A surface crowded with lysines poses an awkward problem for recognition. Their charged tips are mobile and well hydrated, so a partner must repay the cost of displacing water and holding them still. Such a surface, interspersed with a few aromatic and aliphatic side chains, was presented by an SH3b domain-containing protein from a Rickettsiales bacterium.

Target sequence: MHFFYKFIIFIYIIHPQISFTKPEKIKKFYSTKYNEVNLRNGPGVNYFIVGKFLKKGIPVLVIDEFQGWKRIINFLGKEGWISDSQLSKKKYGITTKSNVAMKSFPKKNSKTKLILGNNLNFKIKKCINNWCKISVKNKIGWVSKSDFWGVF

Starting 63-residue minibinder: MKVQIFDIDIEQEDDKENSWGVIAHVIFKSGKNEDYRETWIATNLTKKEAKKLAKKLIKELKQ

Structure prediction before any mutation:
């Protein structure tokens, strides 16, 4: 009776400590490398294709990796696995609303150069505070981080 | 009055295929007032020429 009681207390103490620590996860933005990129339900060519990205430069958030494959979340919240060979470290963003202003400077009161539509992807050159410098139609401008997905 | 070059970029000229320019983004400061201007430094360049000129100007500003 006493031996079982002590054993139960020991297990209970160990289990709560383990449950308070989560495995460290990779959280980095990558982008699609090609105009067609397969999204699979597992990390290998033997897993089903459950979706496709149809454009180069679509940002994805990498949350896990396994043996040359990365588990991602896209801007719509869809998850899946993509081969490392189909991803790039080049930084891209995608607008999440309509009528996004691309500004001449990283300030609200600067001139608007372009108005961007929803779900428009773009290359990111650099970010300063809540603004990122981007290129669209060979024009350079700044967009607020609140208007797109693809950076922290 | 203080004048600051915030950035130097290249852009394609409107409605011109294969015609590029170099743009300076300039901040004019006078007391508490700031004014933001885009100024074309060069136009009618190929993309390669615009890149080369922009790199040269950026290097010269950092000397």

All structures and effects were computational, with each mutant judged on its predicted interface rather than by experiment. Each was compared with the baseline, the best design up to that point. The starting binder could not be placed reliably on the target.

## Mutant 1

Carrying F6->S/D9->I/Y36->W, the binder was predicted to interact with the target more weakly than the baseline did. Its first strand lost an aromatic ring and a carboxylate, while its third gained a larger ring. No dependable binding mode emerged.

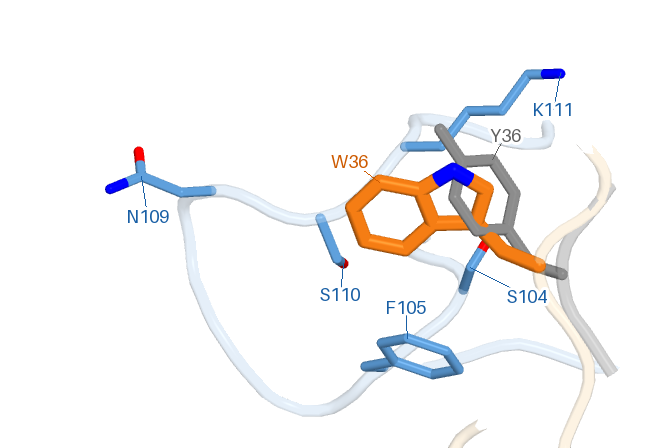
Y36->W near target S104, F105 and N109, with the old side chain gray, the new one orange and target residues blue, as in the other close-ups. The close-ups each come from a single predicted structure, whose polar contacts are dashed; the text follows the consensus of the predictions, so the two can differ.

## Mutant 2

F6->L/D14->M/V26->I likely made for a looser binder, according to the prediction. The substitutions put aliphatic side chains in the first two strands and in place of a loop acid, but the binder's position remained uncertain.

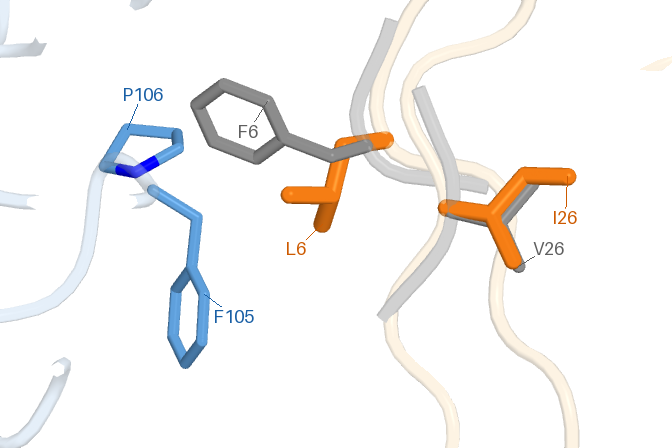
F6->L and V26->I with target F105 and P106.

## Mutant 3

Where D7->N/E11->Y/I27->T was made, predicted affinity slipped. The first strand lost two negative charges and the second became more polar. Removing acids may have been unhelpful against so basic a target, though no reliable contacts were available to show it.

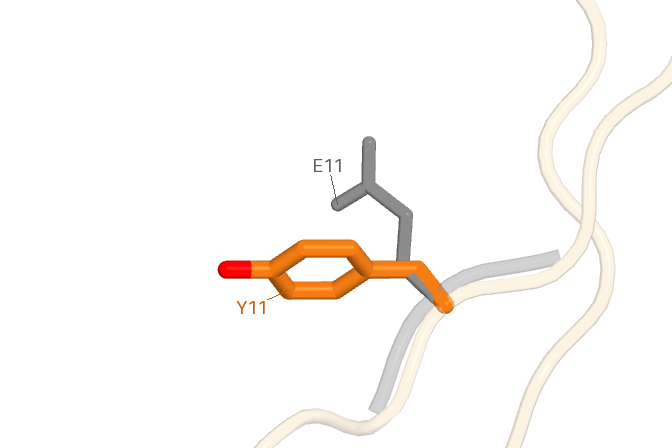
E11->Y, with no target residue close enough to be drawn.

## Mutant 4

When the binder took on E11->L/D14->A, its modelled engagement was impaired. A strand acid and a loop acid both gave way to hydrocarbon, again without yielding a well-defined complex.

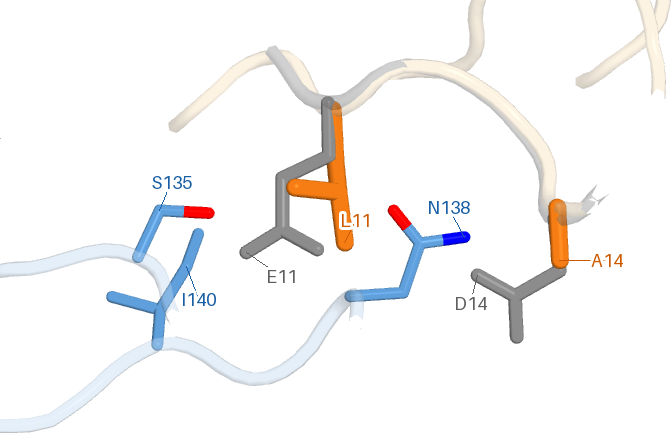
E11->L and D14->A with target S135, N138 and I140.

## Mutant 5

With F6->L/D14->Y, the computed interaction was weaker than the baseline's. The first strand gave up an aromatic ring and the following loop gained one. Neither design docked convincingly, so contacts could not explain the difference.

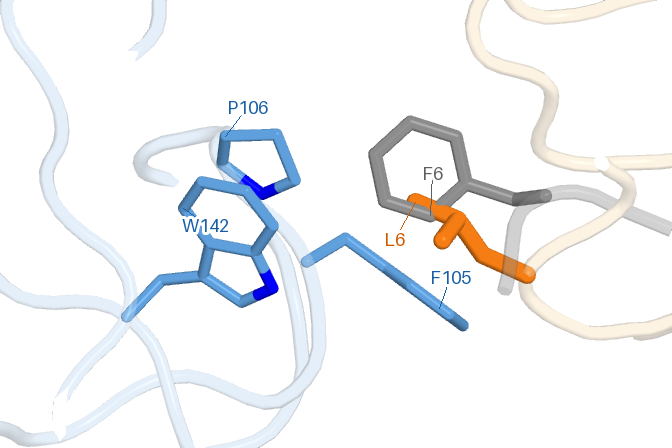
F6->L with target F105, P106 and W142.

## Mutant 6

V26->Y/Y36->R/E38->F was expected to loosen binding. It added a ring to the second strand and made the third more positive, introducing an arginine and removing a glutamate. Placement stayed unresolved.

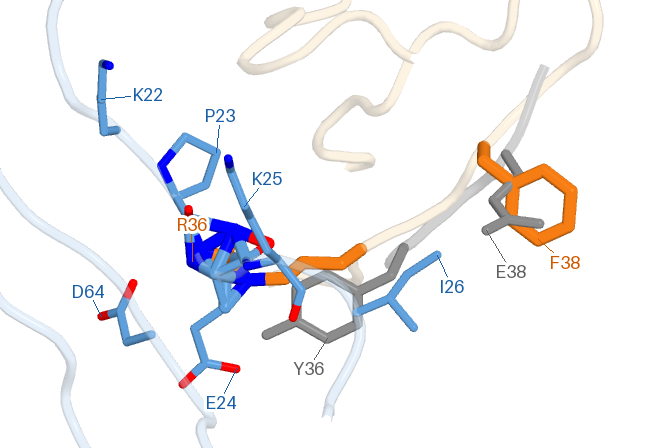
Y36->R and E38->F with target K22, P23, E24, K25, I26 and D64.

## Mutant 7

On introduction of I10->V/E11->K/E34->Q, predicted affinity fell. Besides trimming a first-strand side chain, these substitutions reversed a charge beside it and neutralized a loop acid. A more positive binder may have suited the lysines poorly, but no trustworthy structure supported that inference.

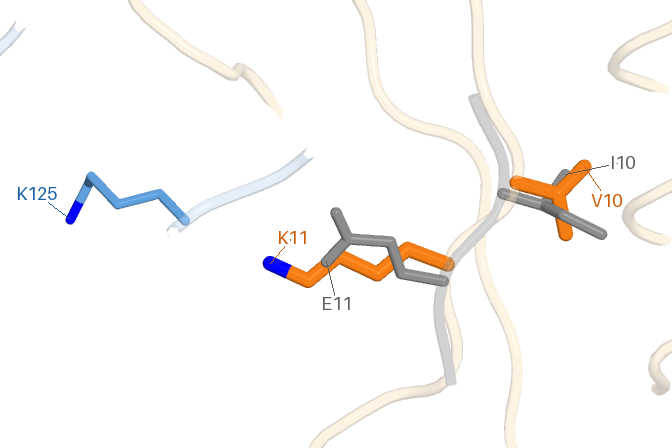
E11->K and I10->V with target K125.

## Mutant 8

Once the binder took on F6->I/E38->I, its predicted engagement suffered. Branched aliphatic groups replaced a ring in the first strand and an acid in the third, without settling how the proteins met. The starting design remained the baseline.

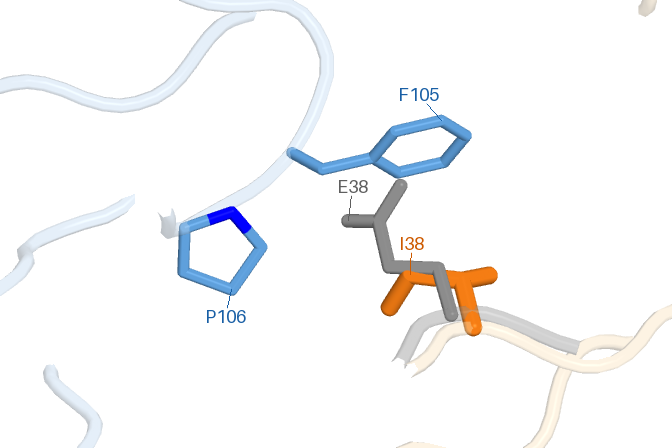
E38->I with target F105 and P106.

## Mutant 9

Carrying E13->K/H25->S/Y36->R, the binder formed a far stronger predicted interaction than the baseline, and a well-defined complex appeared. Binder S25, in the second strand, and R36, in the third, both lay against target F105. R36 also touched target K107, despite the proximity of like charges, while the loop residue K13 only grazed target K139.

The small serine may have made room for the F105 ring, and arginine offered a long, flat side chain to lie beside it. Neither could be credited alone, and Y36->R had not sufficed alongside the other substitutions of mutant 6. All three changes were carried into the new baseline.

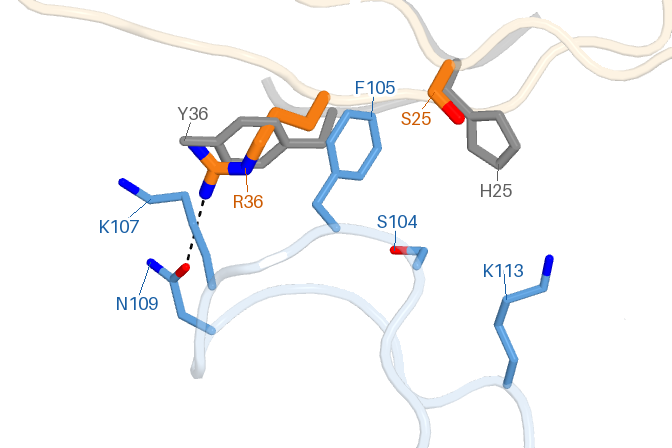
Y36->R and H25->S with target S104, F105, K107, N109 and K113.

## Mutant 10

F6->M/E11->D made the binder, by prediction, much looser, and the defined complex was lost. In the baseline's first strand, F6 had nestled against target F105, P106, I128 and W142. Binder E11 had formed a salt bridge with target K113, rested against K139 and I140, and hydrogen-bonded to the I140 backbone.

Methionine kept the hydrophobicity but not the flat ring, and aspartate kept the charge but not the reach. Either shortfall could have been responsible.

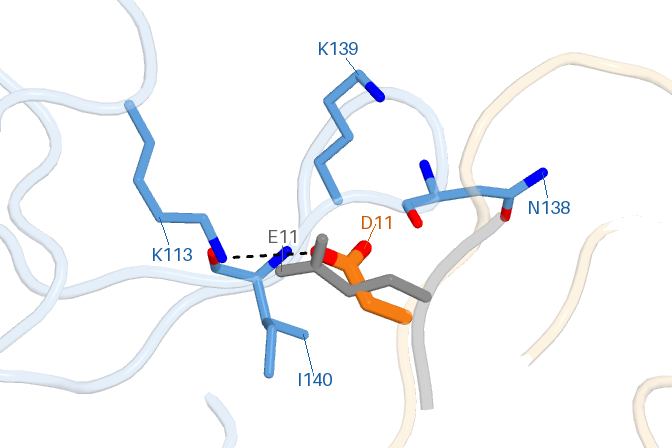
E11->D with target K113, N138, K139 and I140.

## Mutant 11

Where Q4->K/S19->G/D35->L was made, predicted affinity dropped sharply and the binder lost its defined position. None of the original residues, in the first strand, a loop and the third strand respectively, had touched the target consistently. Lost contacts therefore offered no explanation.

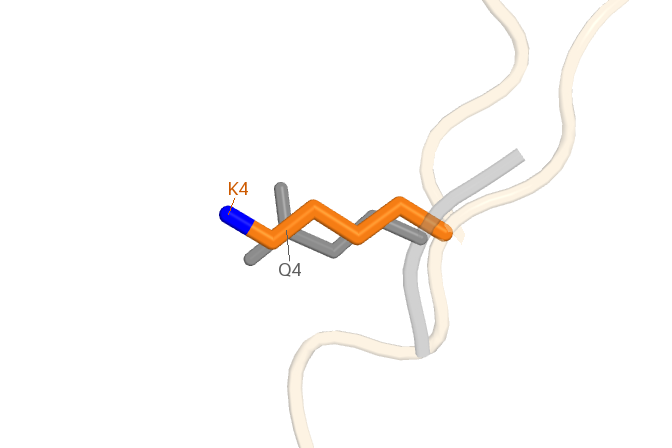
Q4->K, with no target residue within drawing range.

## Mutant 12

When the binder took on D7->E/E11->F/E38->Y, its modelled engagement was severely impaired, leaving no reliable placement. Binder D7 had paired with target K126 and K133. E11 and E38, from the first and third strands, had converged on target K113, with E38 also resting against S104. The aromatic replacements could not form salt bridges to K113, a plausible cause, although lengthening the acid at position 7 may also have mattered.

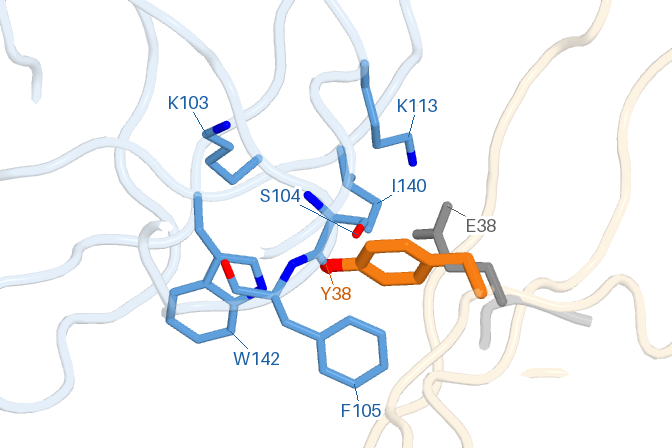
E38->Y, superposed on the earlier complex, with target S104, F105, K113, I140 and W142.

## Mutant 13

Bearing Q4->K/D35->L, the binder had a far weaker computed interaction than the baseline, and its docking became uncertain. This repeated mutant 11 without the loop glycine, so that glycine was not needed for the loss. Both strand positions lacked persistent target contacts. The added positive charge or altered strand stability might have acted indirectly.

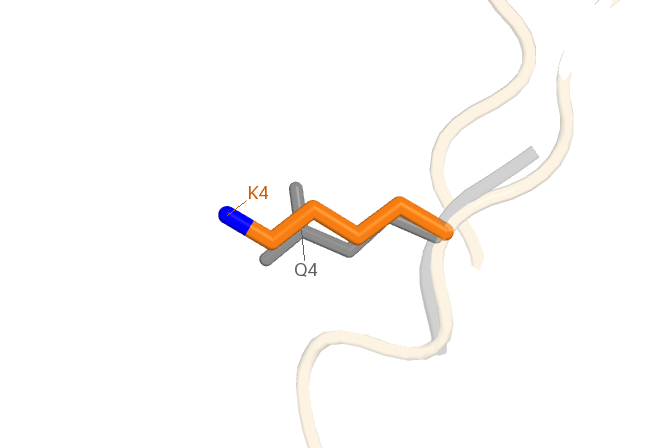
Q4->K, shown without target residues because none was close enough.

## Mutant 14

F6->L/W20->E/E38->W likely made a much looser binder, with no dependable complex in the prediction. It removed the F6 ring from the target's hydrophobic patch, the second-strand W20 ring from target N138, and the E38 carboxylate from target K113. Their separate costs could not be distinguished.

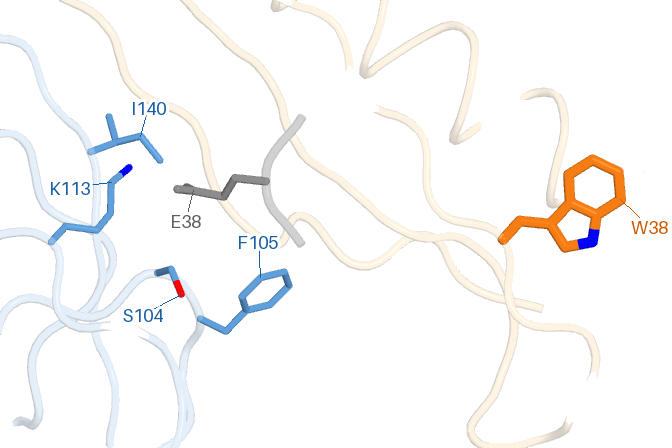
E38->W, superposed on the earlier complex, with target S104, F105, K113 and I140.

## Mutant 15

With S25->D/E38->Y in place, predicted affinity plunged and the binding mode dissolved. Aspartate put a charge where binder S25 had met the nonpolar ring of target F105, probably an unfavorable place to shed water. Tyrosine again removed the E38 salt bridge to target K113, so the blame could not be assigned to one position.

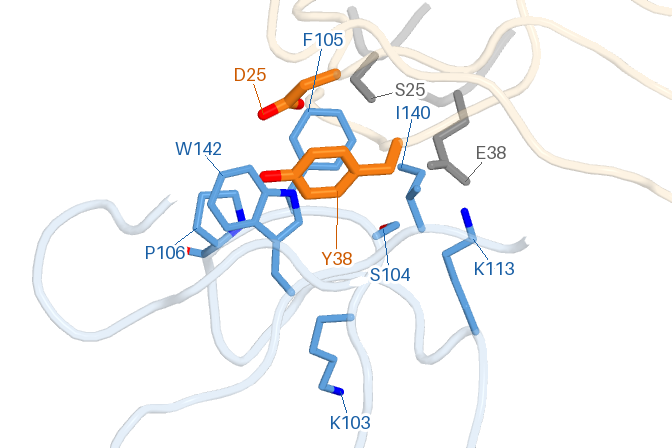
E38->Y and S25->D, superposed on the earlier complex, with target S104, F105, P106 and K113.

## Mutant 16

When the binder took on E34->D/A42->K/I58->E, its predicted engagement was enhanced. The positions lay in a loop, the third strand and the helix, and none made lasting contact with the target before or after. An effect on the binder's own fold was possible, but the contacts did not account for the gain. This mutant became the baseline.

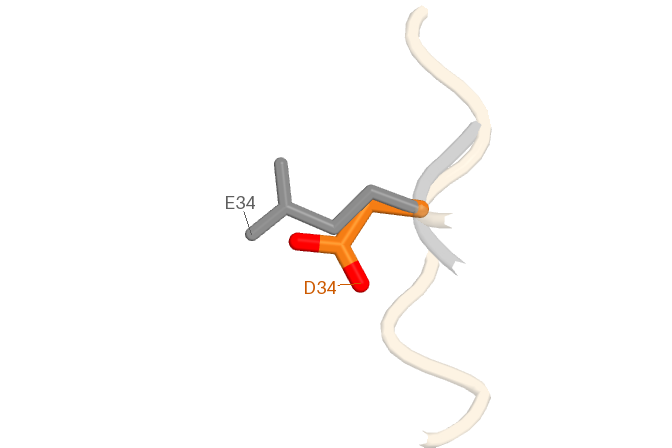
E34->D, with no target residue close enough to be drawn.

## Mutant 17

Carrying T39->I/A54->L, the binder was computed to interact more strongly than the baseline. Neither the third-strand nor the helix position engaged the target steadily in either design. Larger hydrophobic side chains may have steadied the fold behind the binding face, an inference the interface contacts could not test. Both substitutions were kept in the baseline.

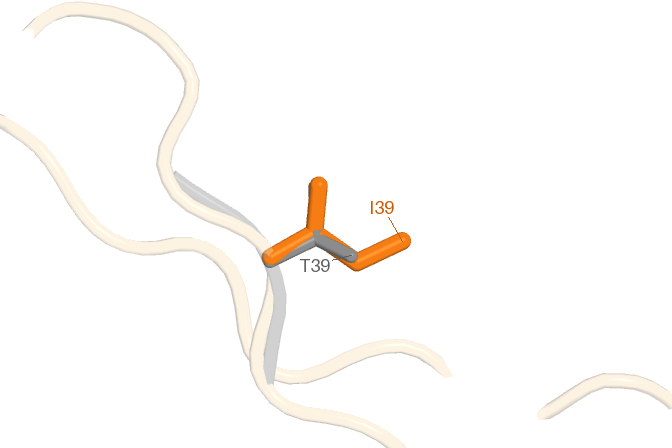
T39->I, with no target residue within drawing range.

## Mutant 18

V26->I/R36->I was predicted to make binding far looser, although the complex remained defined. Binder V26, in the second strand, had brushed target F105, whereas I26 made no consistent contact. I36 still met F105 but lost the arginine's contact with target K107. Elsewhere, binder E11 no longer rested against target I140.

Arginine's reach may have been worth more than any repulsion from K107. However, V26->I had also appeared in the unsuccessful mutant 2, and neither substitution was tested alone.

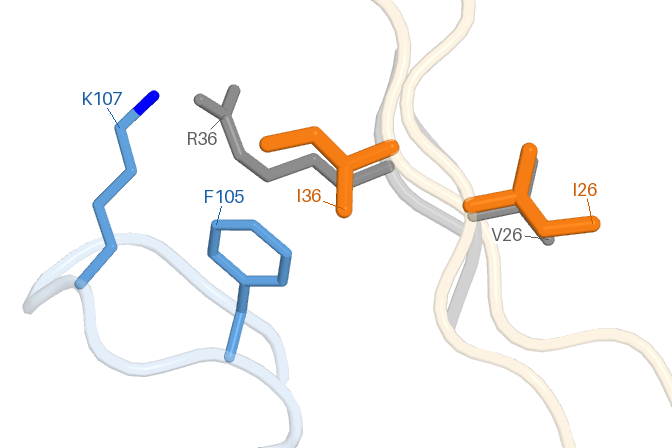
R36->I and V26->I with target F105 and K107.

## Mutant 19

Where D7->E/Q12->E/I27->T was made, predicted affinity fell steeply and the binder could no longer be placed with confidence. D7 had formed salt bridges with target K126 and K133. Binder Q12 had hydrogen-bonded with target N138, including a link between their backbones, and its backbone had also bonded to K139. Binder I27 had only skimmed target F105.

As in mutant 12, a longer acid at position 7 may have fitted the lysines poorly. Charging Q12 could also have disturbed its hydrogen bonds. Extra negative charge was evidently no guarantee of improvement.

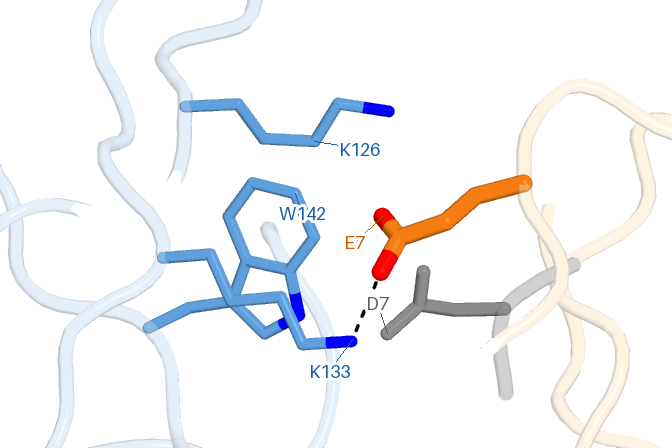
D7->E with target K126, K133 and W142.

## What the target favored

The best design was mutant 17, predicted to bind far better than the start. It combined E13->K/H25->S/Y36->R with E34->D/A42->K/I58->E and T39->I/A54->L.

Final sequence: MKVQIFDIDIEQKDDKENSWGVIASVIFKSGKNDDRREIWIKTNLTKKEAKKLLKKLEKELKQ

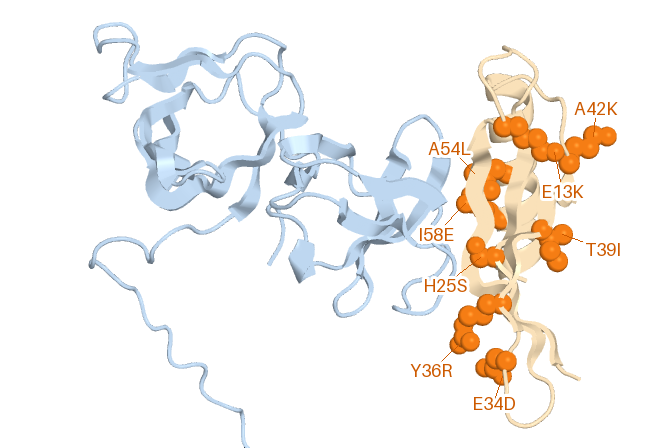
The final complex, with the target pale blue, the binder pale orange and side chains that differ from the start as orange spheres.

The predictions favored precisely placed acids facing the target's lysines: binder D7 against K126 and K133, D9 against K125 and K133, and E11 and E38 against K113. D9 and E11 also lay against target I140. Binder Q12 supplied a neutral amide and backbone hydrogen bonds at the N138/K139 edge, with the W20 ring resting on N138.

Around target F105, the preferred arrangement was an aromatic binder F6 that also met P106 and W142, a small uncharged S25, and a long R36 extending to K107.

Since substitutions always came in groups, the cautions applied to combinations. The predictions disfavored those that replaced F6, removed or resized the interface acids, charged positions 12 or 25, or shortened R36. Positions away from the interface also needed care: Q4->K/D35->L was modelled as very costly, whereas the retained changes in the helix, third strand and a loop improved predicted binding without steadily touching the target.